# Designing a minibinder against a Bdellovibrio DUF4189 protein

The starting design is a 66-residue minibinder whose three helices lie against a DUF4189 domain-containing protein from an unclassified Bdellovibrio.

Target sequence (possibly one domain of the protein): MMMRTTFAAFISLATLFITAPSHAQSRGPEDLQRRVYQLESTVYQLSQRLERLEYGAPDQGSRWWICTVKDSTWGTVYQNKAESRLQAAANATNNCIRASMAANCKAQPVCERL

Starting design: MSKETLKLIAELPEKIVTSGAFHDFKEEIKETLKDDPEEAEYLQKRVSDTQNNMIKVHDKIEDILN

The two are predicted to dock like this:
């Protein structure tokens, strides 16, 4: 019930905002910024609701990555977060090497998008 | 959520993208901010990024339905 009402409101707002090019002239830069923000927010909320419904409310990943490297000798775990998967993996490996030695840090990094 | 509800939600992104509404909005931004093209380009990029995200939403719903 509530989700259907929310989707109907979302559809109406998006349609009015996007599909009405015959609107009166824009009221200036602040109006454009508001409309762009509202459009972005609406699409983001729809994406989040779909993610929850598809996976029983799964967490939405961010553009950040966390990578983990385990020292093969001592079992110590080293982590790093970055907005690039390769950068996070490299940093985690380097943290392991700095604390131990290269021979112990050759396990493939395990990475997860946050 | 039922497949019927998902079909209704999927129709909106397809209609909006194929209607030219994103193109028309970017032209409105360009005209309204013709004296500030740097700001116009910034807002147009955000609109284009949002179009791409709406396409991703549509593609995800299609994957669920098929």
């Amino acid at each position: 019930m509530m989700m259907r009402t929310t989707f109907a409101a979302f559809i109406s707002l998006a349609t009015l905002f996007i599909t009405a090019p015959s609107h009166a002239q824009s009221r200036g830069p602040e109006d454009l910024q508001r409309r762009v923000y509202q459009l972005e927010s609406t699409v983001y909320q729809l994406s989040q609701r779909l993610e929850r419904l598809e996976y029983g409310a799964p967490d939405q990943g961010s553009r950040w990555w966390i990578c983990t490297v385990k020292d093969s000798t001592w079992g110590t775990v080293y982590q790093n977060k970055a907005e690039s998967r390769l950068q996070a993996a490299a940093n985690a490996t380097n943290n392991c090497i700095r604390a131990s030695m290269a021979a112990n840090c050759k396990a493939q990094p395990v990475c997860e998008r946050l | 959520m039922s497949k019927e509800t998902l079909k209704l939600i999927a129709e909106l992104p397809e209609k909006i993208v194929t209607s030219g509404a994103f193109h028309d909005f970017k032209e409105e931004i360009k005209e309204t901010l013709k004296d500030d093209p740097e700001e116009a380009e910034y807002l147009q990029k955000r609109v284009s990024d949002t179009q791409n995200n709406m396409i991703k939403v549509h593609d995800k719903i299609e994957d669920i339905l098929n």

Binder helix 1 meets target F7, I11 and I18, helix 2 covers target F17 and L32 to V36, and helix 3 follows the target from Q33 to E51. All structures and binding changes here are a computational model's predictions, not experimental observations.

Each round mutates the working design, the best so far, and is compared with it. Mutated positions are always the binder's, and the residues they contact are the target's.

## Round 1

Problem: What follows from E to V at position 28, R to D at 46 and M to Q at 54? E28 and R46 form salt bridges with R35 and E40, and M54 touches V43.

Solution: A large loss is predicted, with no reliable pose. Both bridges become impossible, and D46 would probably repel E40.

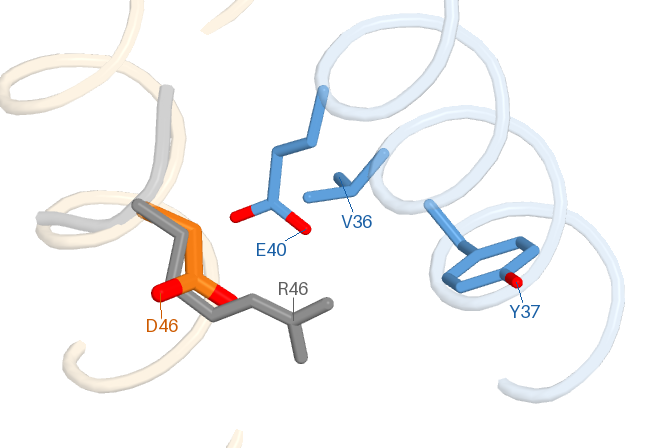
R to D at 46 on the earlier pose near V36, Y37 and E40, with the old side chain gray, the new orange and target residues blue. In every panel, a dashed line is a polar contact in that particular model; a bond that most other predictions lack is treated as absent in the text.

## Round 2

Problem: How do I to T at position 16, E to L at 39, N to D at 53 and V to A at 57 fare? I16 touches target I18, E39 hydrogen-bonds to Q33, N53 grazes V43, and V57 meets L46, S47 and L50.

Solution: Predicted binding is about unchanged. T16 finds F17 and L39 finds P29, perhaps offsetting A57's thinner contact. D53 stays peripheral.

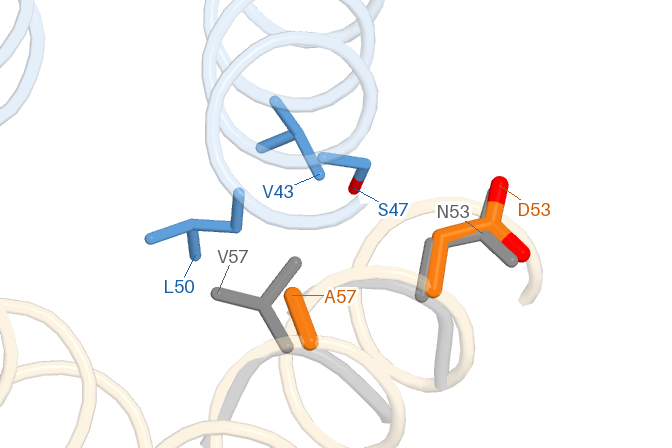
V to A at 57 and N to D at 53 near V43, S47 and L50.

## Round 3

Problem: What about I to V at position 9, T to I at 18, H to L at 23 and D to Y at 63? I9 touches F7; the others lack lasting contacts.

Solution: The set is predicted to boost binding and becomes the working design. V9 keeps F7, while binder I18 reaches L86, A89 and P109, L23 reaches N94 and I97, and Y63 meets A57 and P58. Burying more nonpolar surface probably helps, though no mutation is isolated.

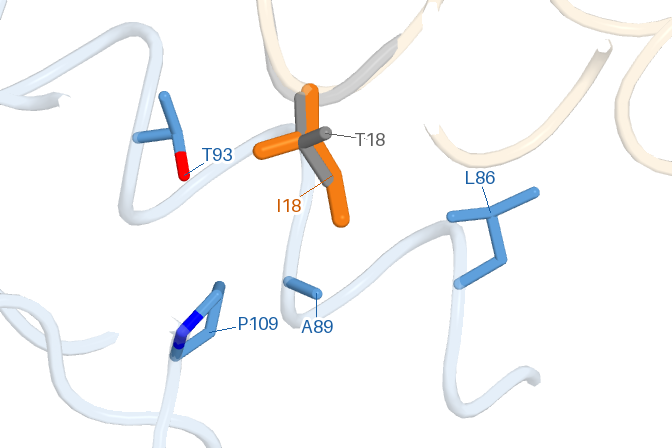
T to I at 18 near L86, A89, T93 and P109.

## Round 4

Problem: What comes of V to A at position 17, L to F at 33 and N to D at 53? V17 touches L86 and A90, L33 touches P29 and L32, and N53 grazes V43.

Solution: This is a predicted gain, and all three carry forward. F33 adds Q33, A17 retains L86, and D53 remains marginal. Binder L23 also reaches R98. The larger ring may fill the interface better, but the credit is shared.

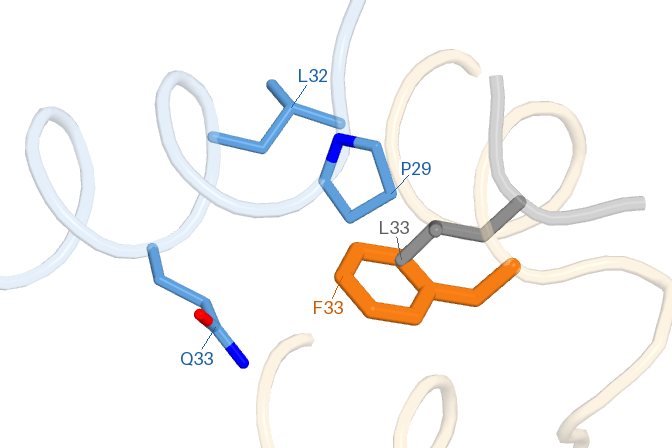
L to F at 33 near P29, L32 and Q33.

## Round 5

Problem: How does the design take F to G at position 22, F to L at 33 and I to V at 55? F22 touches L39, F33 spans P29, L32 and Q33, and I55 meets L86 and Q87.

Solution: The mutations are predicted to diminish binding sharply, leaving the pose uncertain. Each shrinks a hydrophobic contact, and glycine may also loosen helix 2.

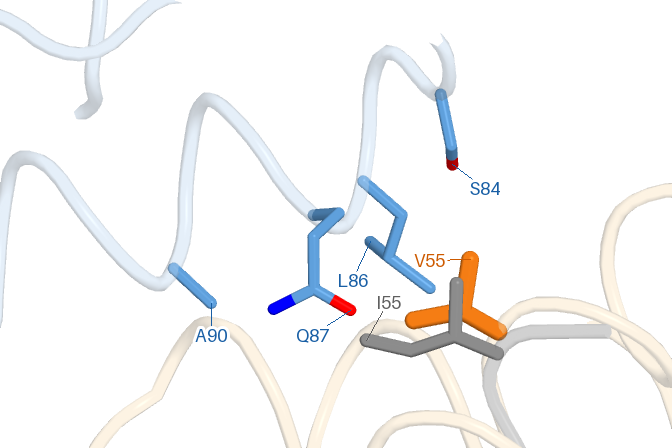
I to V at 55 near S84, L86, Q87 and A90.

## Round 6

Problem: What follows from A to G at position 17, A to L at 21, F to M at 33 and R to F at 46? A17 touches L86, A21 has no persistent partner, F33 covers P29, L32 and Q33, and R46 meets V36 and bridges to E40.

Solution: The predicted loss is large, and no dependable pose emerges. Giving up the salt bridge and the ring at 33 could both contribute.

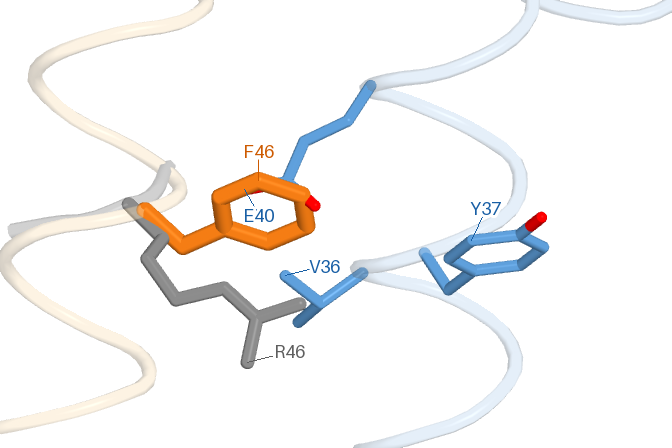
R to F at 46 on the earlier pose near V36, Y37 and E40.

## Round 7

Problem: What about A to G at position 21, E to L at 39 and R to Y at 46? A21 lacks a regular contact, E39 hydrogen-bonds to Q33, and R46 pairs with E40.

Solution: Predicted binding falls steeply. None of the new residues holds the target, and neighbouring contacts with Q33 and V36 disappear. Since L39 was tolerated in round 2, losing the arginine is a likelier cause, though glycine may matter.

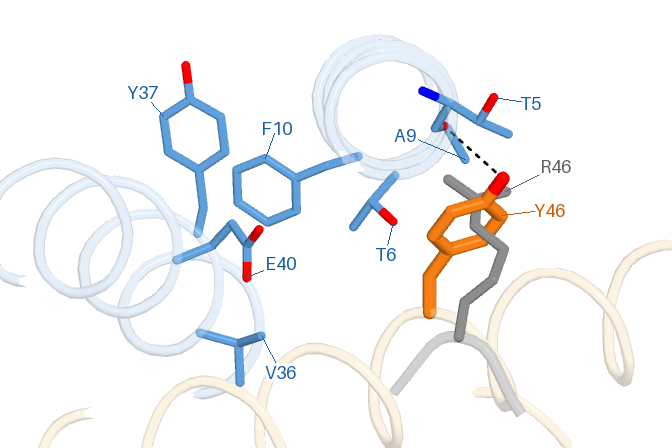
R to Y at 46 near F10, V36, Y37 and E40.

## Round 8

Problem: How do I to M at position 18, T to F at 32 and M to Q at 54 fare? I18 touches A89 and P109, T32 touches P29 and L32, and M54 meets V43.

Solution: A large loss is predicted, without a trustworthy pose. Phenylalanine may crowd P29, and glutamine may suit nonpolar V43 poorly.

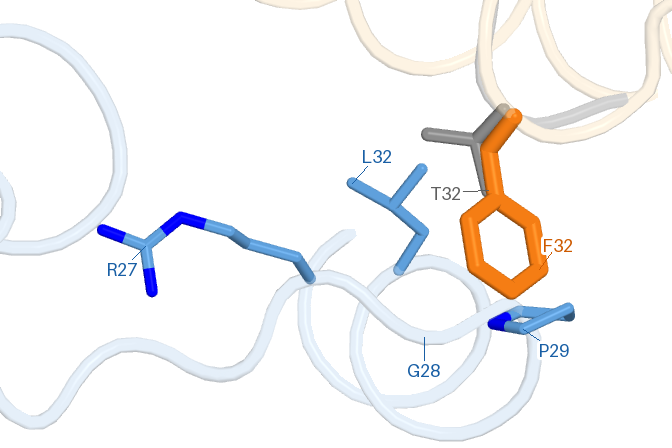
T to F at 32 on the earlier pose near R27, G28, P29 and L32.

## Round 9

Problem: What comes of P to Y at position 13, H to E at 58, D to S at 59 and I to F at 64? P13 grazes L86, H58 rests against it, D59 hydrogen-bonds to S84, and I64 touches Y55.

Solution: These are predicted to diminish binding greatly. Y13 contacts F10, L46 and L50 and hydrogen-bonds to S47, but the binder shifts, and its A17 and I18 leave L86, A89 and P109. The new contacts apparently cannot repay that displacement.

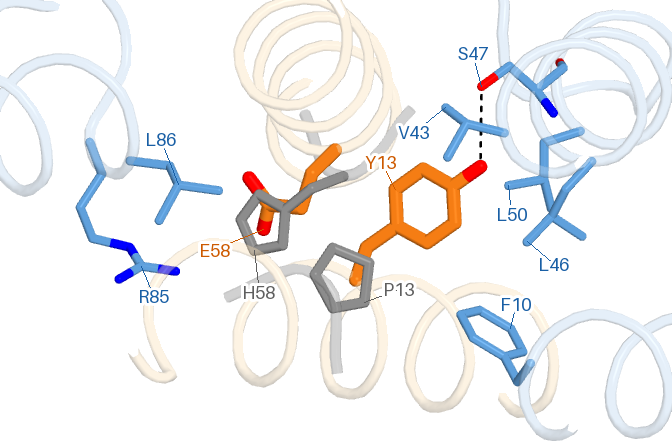
P to Y at 13 and H to E at 58 near F10, S47, L50 and L86.

## Round 10

Problem: What follows from A to V at position 17, E to L at 28, I to L at 61 and I to Y at 64? These touch L86, L32, L50 and Y55 respectively, and E28 bridges to R35.

Solution: The result is a predicted loss. V17, L28 and L61 keep their nonpolar partners and Y64 moves to L53, but the R35 bridge is gone, a plausible cause.

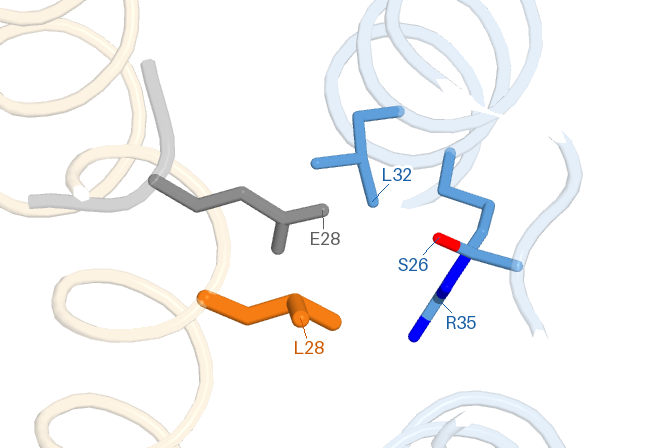
E to L at 28 near S26, L32 and R35.

## Round 11

Problem: What about L to I at position 23, F to I at 33, E to D at 39 and E to N at 62? L23 meets N94, I97 and R98, F33 and E39 both contact Q33, and E62 bridges to R85.

Solution: The predicted loss is large. I23 slides toward A102 and K106, the hold on Q33 fades, and N62 leaves R85. Even these modest swaps seem to disturb the fit.

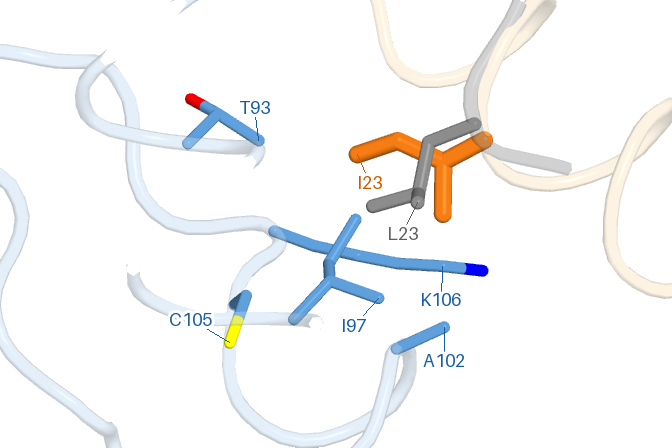
L to I at 23 near I97, A102 and K106.

## Round 12

Problem: How do M to Q at position 1, A to M at 17 and F to L at 22 fare? M1 brushes M3 and L53, A17 touches L86, and F22 touches L39.

Solution: They are predicted to diminish binding. Q1 only grazes M3 and M17 adds A90, while L22 turns to F17. Binder F25 also loses L39, so uncovering that leucine may be the cost.

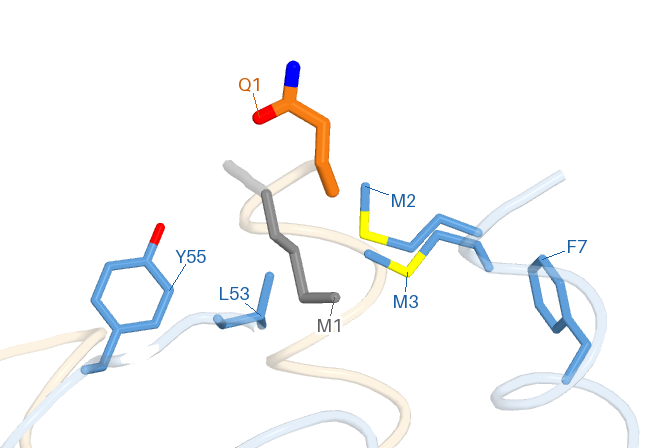
M to Q at 1 near M3, F7 and L53.

## Round 13

Problem: What does D to L at position 24 do? D24 has no lasting target partner.

Solution: This single mutation is predicted to boost binding and joins the working design. L24 settles against A102, binder I18 gains a backbone hydrogen bond to T93, and binder K60 bridges to E54. Leucine probably suits this nonpolar spot better than a charged group.

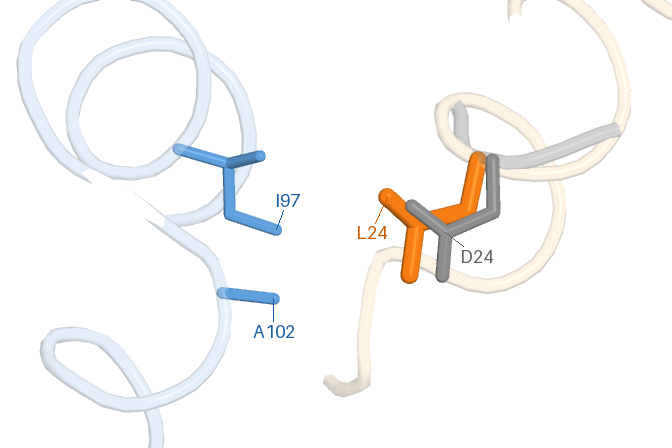
D to L at 24 near I97 and A102.

## Round 14

Problem: What comes of L to M at position 8, E to L at 14, L to D at 23 and D to H at 59? L8 touches F7, E14 bridges to R85, L23 meets N94, I97 and R98, and D59 hydrogen-bonds to S84.

Solution: A large loss is predicted, and the pose is unresolved. Removing the R85 bridge and placing a charge beside I97 are both plausible causes.

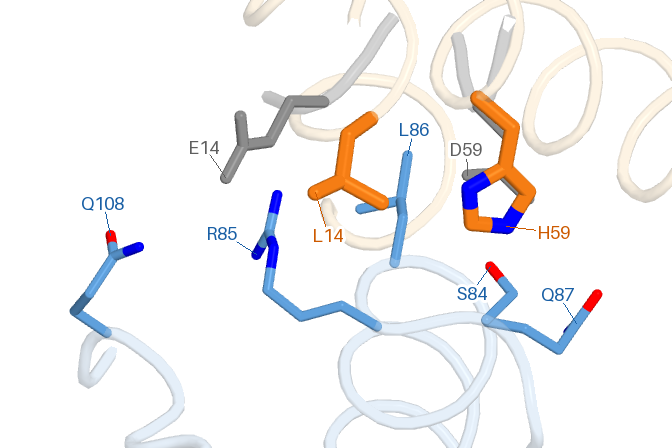
D to H at 59 and E to L at 14 on the earlier pose near S84, R85 and L86.

## Round 15

Problem: What follows from F to M at position 22, T to R at 50 and Y to W at 63? F22 touches F17 and L39, T50 meets L39, E40 and V43, and Y63 touches A57.

Solution: Predicted binding holds level, so the working design stays. M22 and R50 keep their partners, R50 adds a bridge to E40, and W63 moves to P58. Packing lost elsewhere may cancel any benefit.

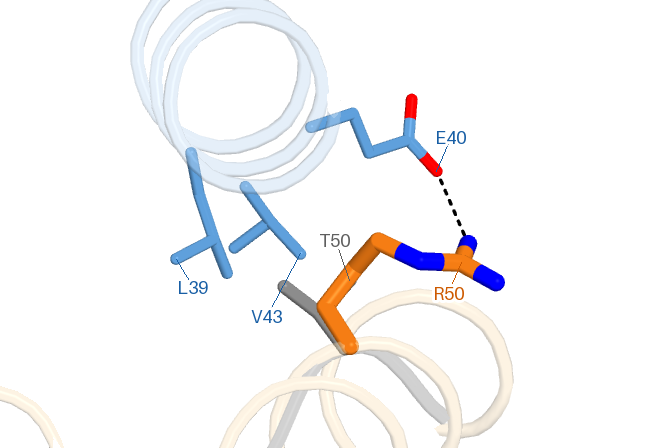
T to R at 50 near L39, E40 and V43.

## Round 16

Problem: What does F to K at position 25 do? F25 sits among F17, L32, R35, V36 and L39.

Solution: Alone, it brings a large predicted loss and no credible pose. Lysine probably cannot replace the ring in this mostly hydrophobic pocket, and it puts positive charge near R35.

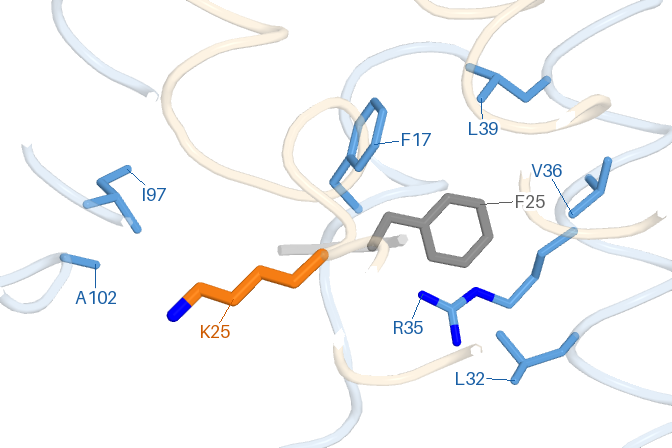
F to K at 25 on the earlier pose near F17, L32, R35, V36 and L39.

## Round 17

Problem: What about G to S at position 20? This loop residue brushes T93, N94 and I97.

Solution: Serine is predicted to diminish binding. It grazes I97 and A102, and binder I18 loses its backbone hydrogen bond to T93. Glycine's small size or flexibility may let the loop sit closer.

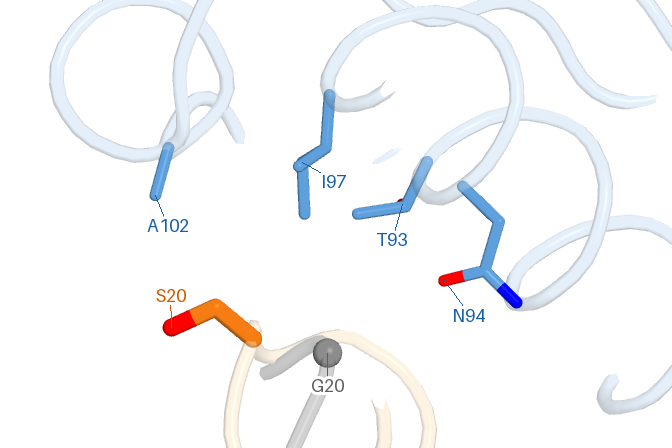
G to S at 20 near T93, N94, I97 and A102.

## Round 18

Problem: How do E to V at position 28, V to I at 47 and Q to L at 51 fare? E28 touches L32 and bridges to R35, V47 touches V36, and Q51 brushes A90 and N94.

Solution: Predicted binding drops sharply, with no convincing pose. The missing R35 bridge is again a suspect, though the other mutations may contribute.

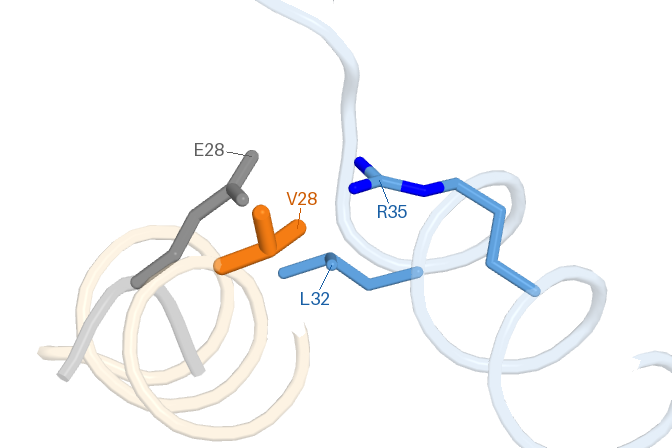
E to V at 28 on the earlier pose near L32 and R35.

## Round 19

Problem: What comes of L to E at position 23, E to G at 28 and F to N at 33? L23 meets N94, I97 and R98, E28 bridges to R35, and F33 covers P29, L32 and Q33.

Solution: The predicted loss is large. E23 gains a bridge to R98, but G28 and N33 merely skim L32, and the R35 bridge and T93 hydrogen bond vanish. The new charge pair apparently cannot compensate.

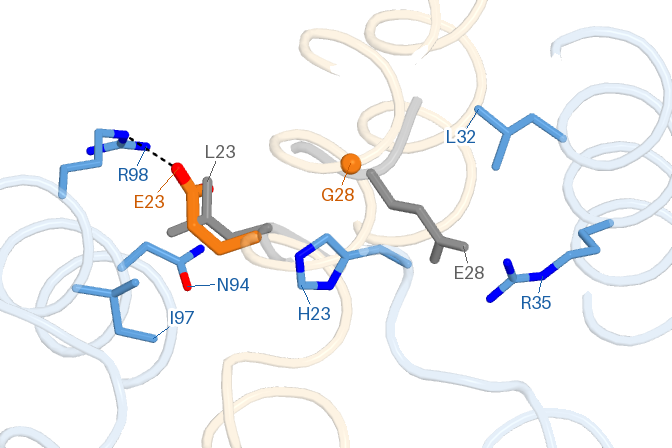
L to E at 23 and E to G at 28 near L32, R35, I97 and R98.

## What this target wants from a binder

The best design comes from round 13 and combines the mutations of rounds 3, 4 and 13. It shows a large predicted gain over the start, with a confidently modelled interface.

Final design: MSKETLKLVAELPEKIAISGAFLLFKEEIKETFKDDPEEAEYLQKRVSDTQNDMIKVHDKIEYILN

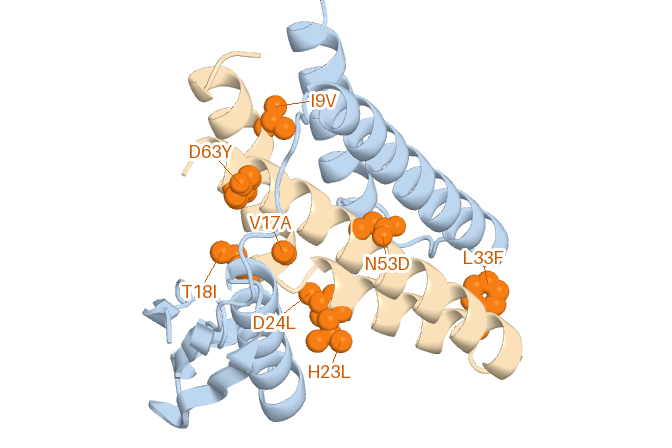
The final complex, with the target pale blue, the binder pale orange and side chains that differ from the start as orange spheres.

The predictions favor a hydrophobic helix 2. Single mutations give the clearest evidence: phenylalanine rather than lysine at binder position 25 for the pocket around target F17 and V36, leucine rather than aspartate at 24 against target A102, and glycine rather than serine in the loop at 20.

Grouped mutations suggest, less firmly, isoleucine at 18 against target A89 and P109, leucine at 23 against I97, phenylalanine at 33 against P29, L32 and Q33, and a sizeable nonpolar side chain at 22 that reaches L39. The predictions also favor binder E28 paired with target R35 and binder R46 with target E40, since every set replacing either fares worse.

They argue against charges at 23 or 25, and tentatively against bulky rings at 13 or 32. An added salt bridge brings no predicted gain in sets that also give up existing packing.